Side-chain replacements in an antibody Fv against an Azospirillum CARD domain-containing protein

The target is a CARD domain-containing protein from Azospirillum, possibly just one domain of it.

Target sequence: MTAQVEAAGIAALSICESLMITLVEKGVLTAQEARETLEDAAAAHPDSGVAGQIIEQLMVQVNAVSRNGDNRPDSG

Starting Fv, numbered sequentially along each chain: VH: QVQLVQSGAEVRKPGASVKVSCKASGDSKSVPHVSWVRQAPGQGLEWMGGIIPVLGETNYAQAFQGRVTITANESTSTAYMELSSLRSEDTAIYYCARSDASKFGDAYWGAGTLVTVSS VL: DIQMTQSPSTLSASIGDRVTITCRASEGISNYLAWYQQKPGKAPKLLIYKASTLQSGAPSRFSGSGSGTDFTLTISSLQPDDFATYYCQQAFDYPWTFGGGTKLEIK

All structures and effects described here are predictions from a structural model, unverified by measurement.

The first mutant is VL E27T, in CDR-L1. Glu27 lies against target Arg67 and forms a salt bridge with it. Should the binder carry this replacement, its predicted affinity falls below that of the starting design, which remains the current lead. The model cannot place the mutant reliably, but threonine is short and uncharged, so losing the ion pair is a likely cause.

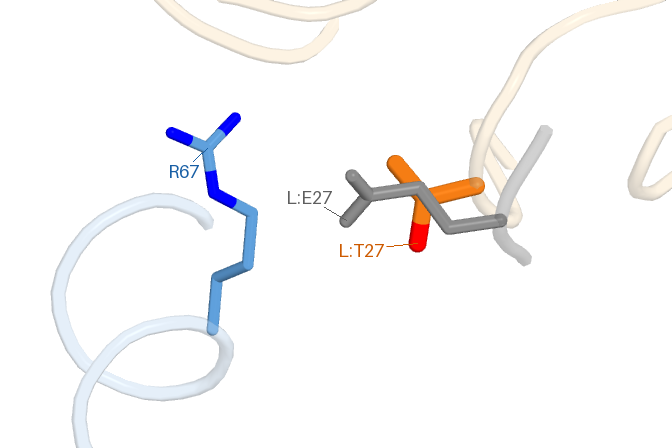
VL E27T beside target Arg67, with the old side chain gray, the new one orange and target residues blue. Each close-up shows one of several predicted models, with close polar atoms joined by dashes; only those that persist from model to model count as bonds in the text.

VH V31N changes a CDR-H1 valine that has no consistent contact with the target. Compared with the current lead, it is predicted to preserve affinity, and it is not kept. Asn31 makes a backbone hydrogen bond to target Gln53, and VH Asp100 gains a hydrogen bond to target Ser48. Such exposed bonds may do little more than replace bonds to water.

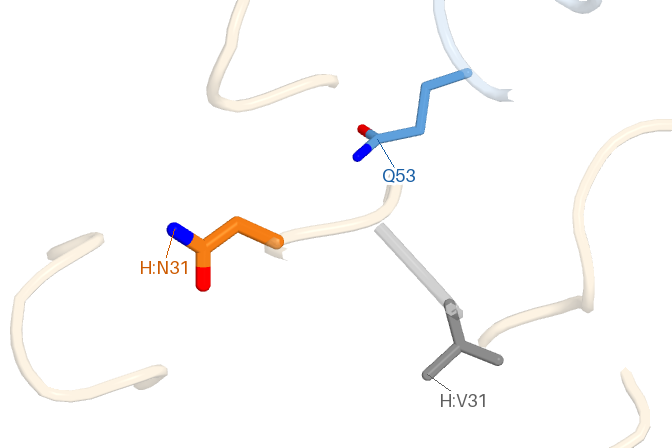
VH V31N near target Gln53, with the old binder laid onto the new pose.

VL D93N alters CDR-L3, where Asp93 touches target Ala64 and Arg67 and gives that arginine a second salt bridge. Predicted affinity decreases relative to the current lead, so aspartate stays. No dependable pose emerges. Asparagine has nearly the same shape without the charge, which suggests that the charge is what matters.

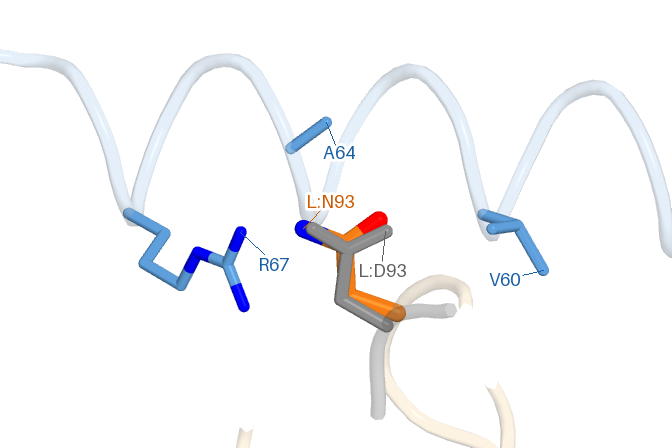
VL D93N with target Val60, Ala64 and Arg67.

VH H33S replaces a CDR-H1 histidine that rests against target Gln53. The affinity prediction goes up, and this mutant becomes the current lead. Ser33 still touches Gln53 and now hydrogen-bonds to it. A small polar group probably fits beside the glutamine more easily than the imidazole ring does.

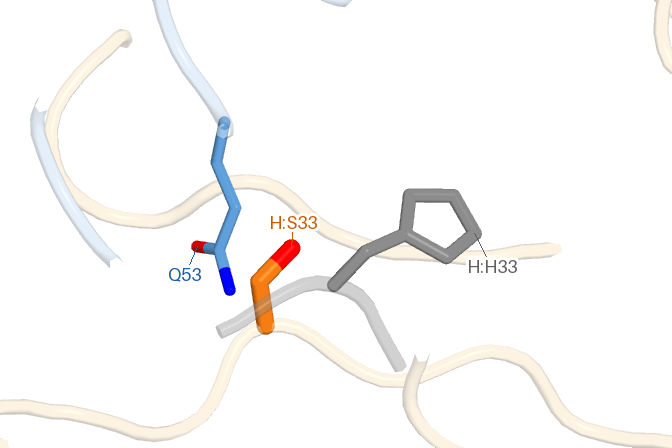
VH H33S beside target Gln53.

VH S102M falls in CDR-H3, where Ser102 only grazes target Ala42, Gly52, Glu56 and Met59. The replacement is classed as affinity-enhancing by the model and joins VH H33S in the current lead. Met102 lies against target Glu39, Ala42, Ile55, Glu56 and Met59 and makes a backbone hydrogen bond to Glu56, while VL Tyr32 gains contact with Met59. The long, flexible, nonpolar side chain seems to fill a hollow on the helical surface that serine leaves empty.

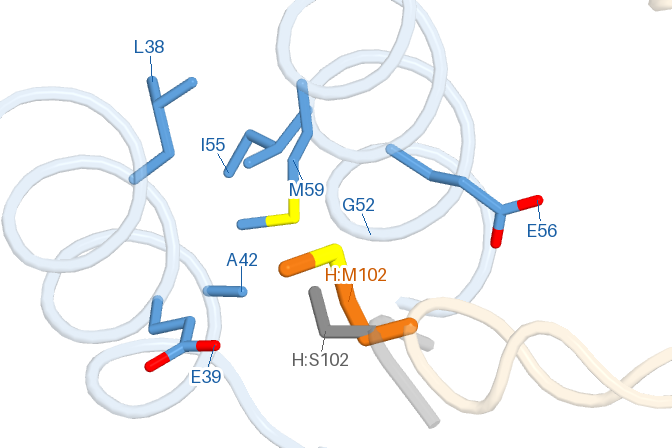
VH S102M among target Leu38, Glu39, Ala42, Gly52, Ile55, Glu56 and Met59.

VL S30D changes a CDR-L1 serine that just brushes target Arg35. Should the binder carry it, predicted affinity holds steady, so the current lead is unchanged. Asp30 does form a salt bridge with Arg35. At the rim of an interface, the cost of taking water away from two charges can cancel their attraction, which may be happening here.

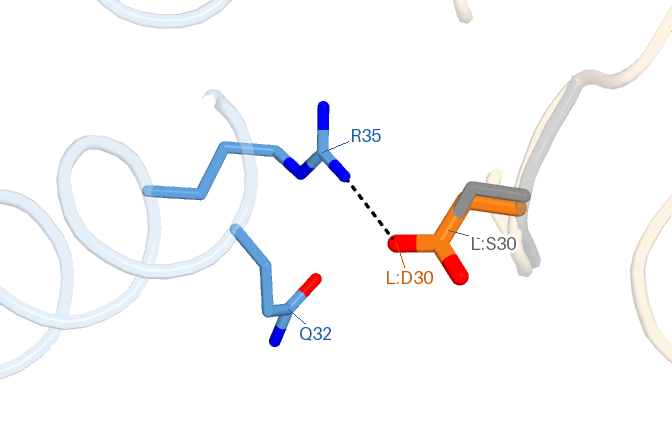
VL S30D with target Gln32 and Arg35.

VL D93Q returns to the aspartate that touches target Ala64 and pairs with target Arg67. Compared with the current lead, it is predicted to reduce affinity and is dropped. Gln93 touches target Asn63 and Arg67 and hydrogen-bonds to the Asn63 backbone, but the salt bridge is gone. VL Ile2 and Glu27 also lose Arg67, including Glu27's own salt bridge. Both neutral amides fare worse, so the Asp93 carboxylate probably holds the arginine in place for its neighbors.

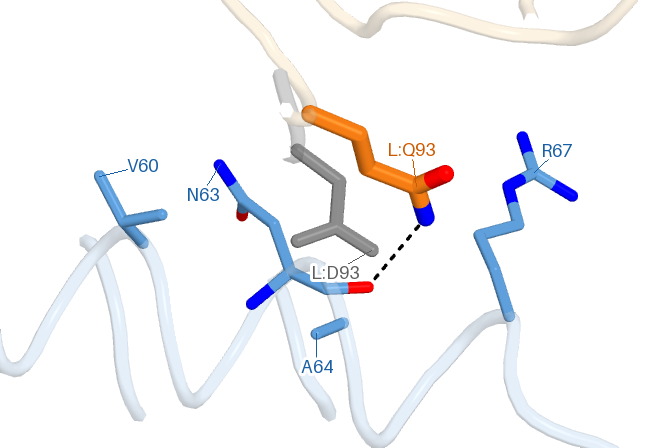
VL D93Q with target Val60, Asn63, Ala64 and Arg67.

VH F104R replaces a CDR-H3 ring that lies against target Glu56 and Met59. Predicted affinity decreases sharply relative to the current lead, and phenylalanine stays. The model finds no trustworthy pose. Although arginine could in principle pair with Glu56, the site apparently needs nonpolar surface against Met59, and a charge is costly to bury.

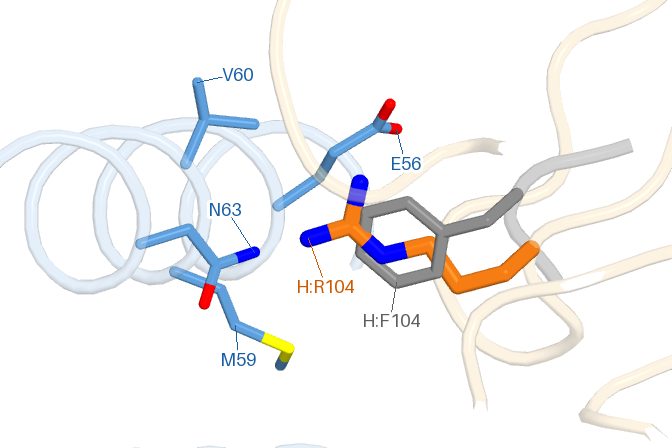
VH F104R with target Glu56, Met59, Val60 and Asn63.

VH S33D revisits a serine that, in the current lead with VH Met102, now only skims target Gln53. The affinity prediction stays about level, and serine is retained. Asp33 makes firmer contact with Gln53, while VL Trp96 loses target Val60. These changes may offset each other, and the position seems to accept either small polar residue.

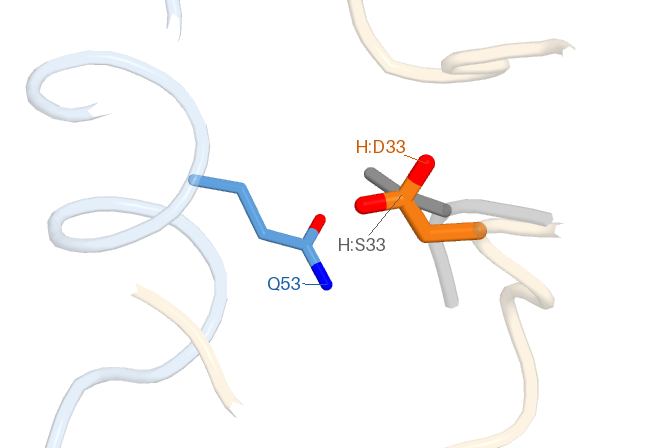
VH S33D beside target Gln53.

VL Y32K changes a CDR-L1 tyrosine that rests on target Arg35, Met59 and Asn63. The model marks the replacement as affinity-reducing, and it is set aside. Lys32 loses the ring's packing and puts a positive charge close to Arg35. Repulsion and lost contact probably both contribute.

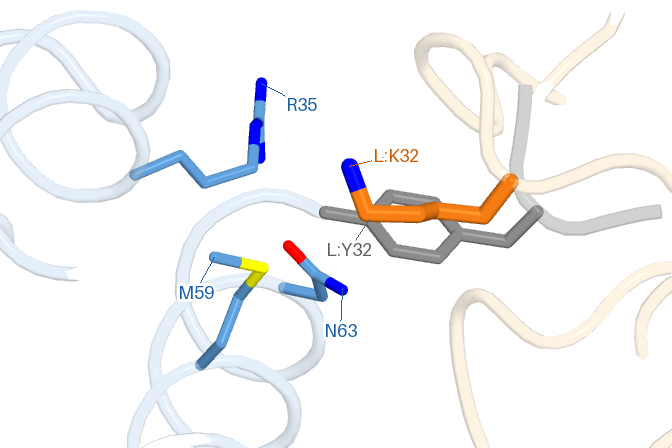
VL Y32K with target Arg35, Met59 and Asn63.

VL F92T alters CDR-L3, where Phe92 lies against target Asn63 and Arg67 and makes a backbone hydrogen bond to Asn63. Should the binder carry it, predicted affinity falls steeply, so the current lead stands. The mutant has no reliable pose. Threonine is likely too small to replace the broad face that the ring offers these two residues.

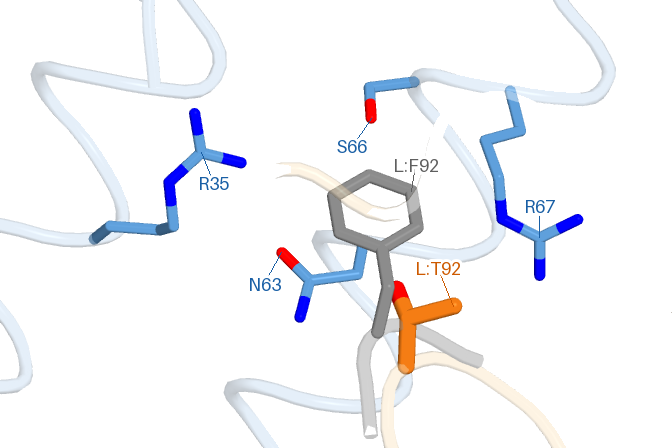
VL F92T with target Arg35, Asn63, Ser66 and Arg67.

VH M102R replaces the methionine that spans target Glu39, Ala42, Ile55, Glu56 and Met59. Compared with the current lead, it is predicted to lower affinity, and methionine is kept. Arg102 retains the backbone hydrogen bond to Glu56, touches Ala42 and hydrogen-bonds to its backbone, but gives up the other packing. VH Pro32 gains contact with target Gly49, while VL Tyr32 loses Met59. No salt bridge forms despite the nearby glutamates, so the hollow appears to reward nonpolar filling more than length or charge.

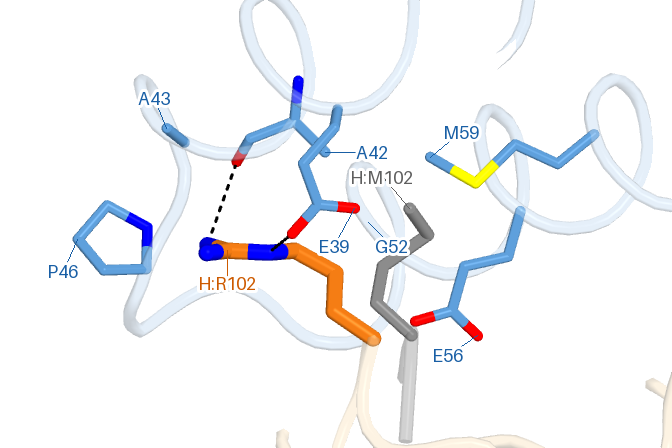
VH M102R among target Glu39, Ala42, Ala43, Pro46, Gly52, Glu56 and Met59.

VL F92I puts isoleucine in place of the ring that contacts target Asn63 and Arg67. Predicted affinity is greatly decreased relative to the current lead, and the mutant is discarded. The model again settles on no convincing pose. Being hydrophobic is apparently not enough: isoleucine, like threonine, branches next to the backbone and lacks a flat aromatic face.

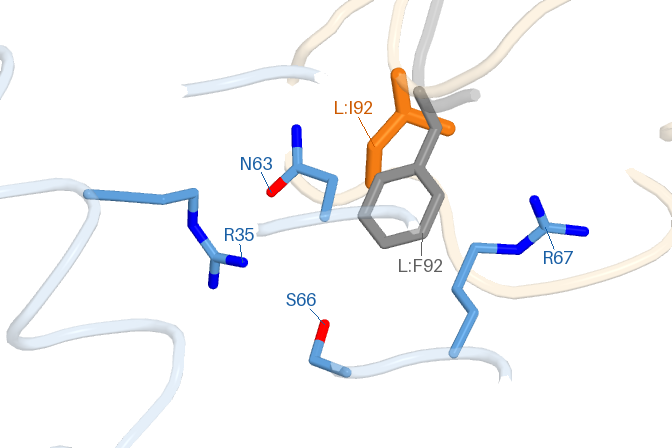
VL F92I with target Arg35, Asn63, Ser66 and Arg67.

VL Y32F removes only the hydroxyl from the ring that touches target Arg35, Met59 and Asn63. The affinity prediction rises, making this mutant the current lead. Phe32 touches the same three residues, so the contacts do not explain the gain. Possibly the hydroxyl was partly buried without a good partner. Together with the lysine mutant, this suggests a preference for an uncharged ring.

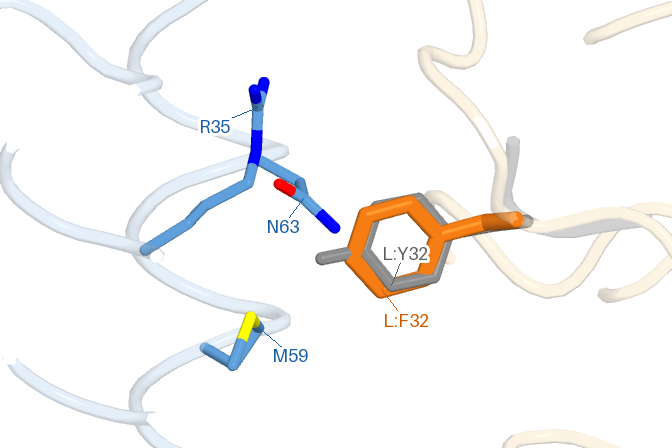
VL Y32F with target Arg35, Met59 and Asn63.

VH V31N is now tested on a current lead in which Val31 itself makes a backbone hydrogen bond to target Gln53. The replacement is rated affinity-neutral by the model, and valine stays. Asn31 loses that bond and only grazes Gln53. Gaining the bond earlier and losing it now make little difference, so it probably contributes little.

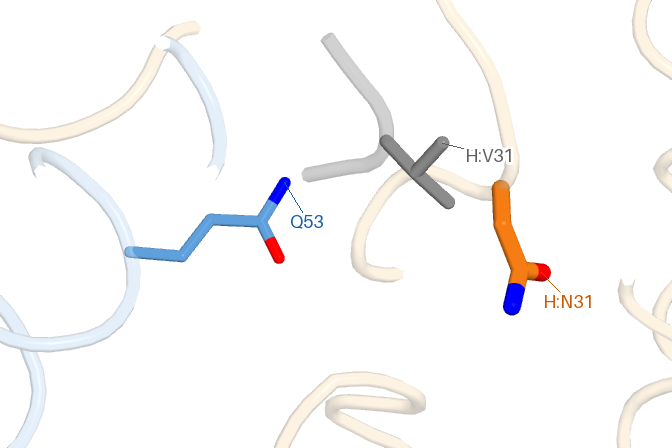
VH V31N near target Gln53.

VL F92I is retested alongside VL Phe32, with Phe92 still lying against target Asn63 and Arg67 and bonded through its backbone to Asn63. Should the binder carry it, predicted affinity drops far below that of the current lead, and it is not adopted. This time a pose is available, in which Ile92 touches only Asn63 and lacks the backbone bond. VL Glu27 loses its packing against Arg67, VL Asp93 loses target Ala64, and VL Tyr94 loses its hydrogen bond to target Gln57, though VH Glu57 gains packing against that glutamine. The ring thus appears to support a whole cluster of light-chain contacts.

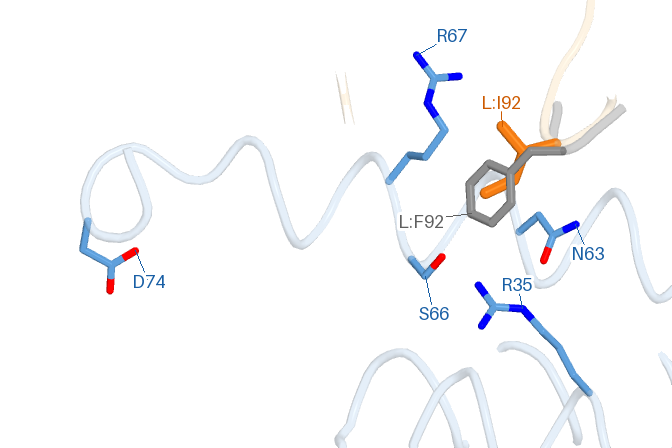
VL F92I with target Arg35, Asn63, Ser66, Arg67 and Asp74.

The best design overall carries VH H33S/S102M and VL Y32F. Its predicted affinity is far better than that of the starting design, and its interface is modelled with moderate confidence.

Final sequence: VH: QVQLVQSGAEVRKPGASVKVSCKASGDSKSVPSVSWVRQAPGQGLEWMGGIIPVLGETNYAQAFQGRVTITANESTSTAYMELSSLRSEDTAIYYCARSDAMKFGDAYWGAGTLVTVSS VL: DIQMTQSPSTLSASIGDRVTITCRASEGISNFLAWYQQKPGKAPKLLIYKASTLQSGAPSRFSGSGSGTDFTLTISSLQPDDFATYYCQQAFDYPWTFGGGTKLEIK

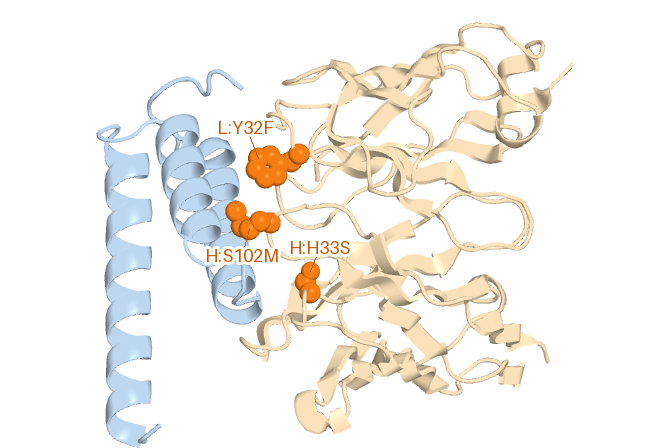
The whole final complex, with the target pale blue, the binder pale orange and side chains that differ from the start as orange spheres.

Against this target, the predictions favor nonpolar packing around target Met59, from methionine at VH 102 and phenylalanine at VH 104 and VL 32. Around target Asn63 and Arg67, they favor an aromatic ring at VL 92 and acidic side chains at VL 27 and VL 93. Near target Gln53, VH 33 suits a small polar residue, while VH 31 is tolerant, as is VL 30 near target Arg35. Other contacts are present but untested: VH Ile52, Val54 and Leu55 cover target Val50 and Gln57, VL Tyr94 and Trp96 cover target Val60, and VL Lys50 pairs with target Glu39.

The predictions argue against putting a positive charge at VH 102, VH 104 or VL 32, neutralizing either acid beside target Arg67, or trading the VL 92 ring for a smaller branched side chain. They favor filling the nonpolar hollow and preserving the Arg67 cluster over adding polar contacts at the rim.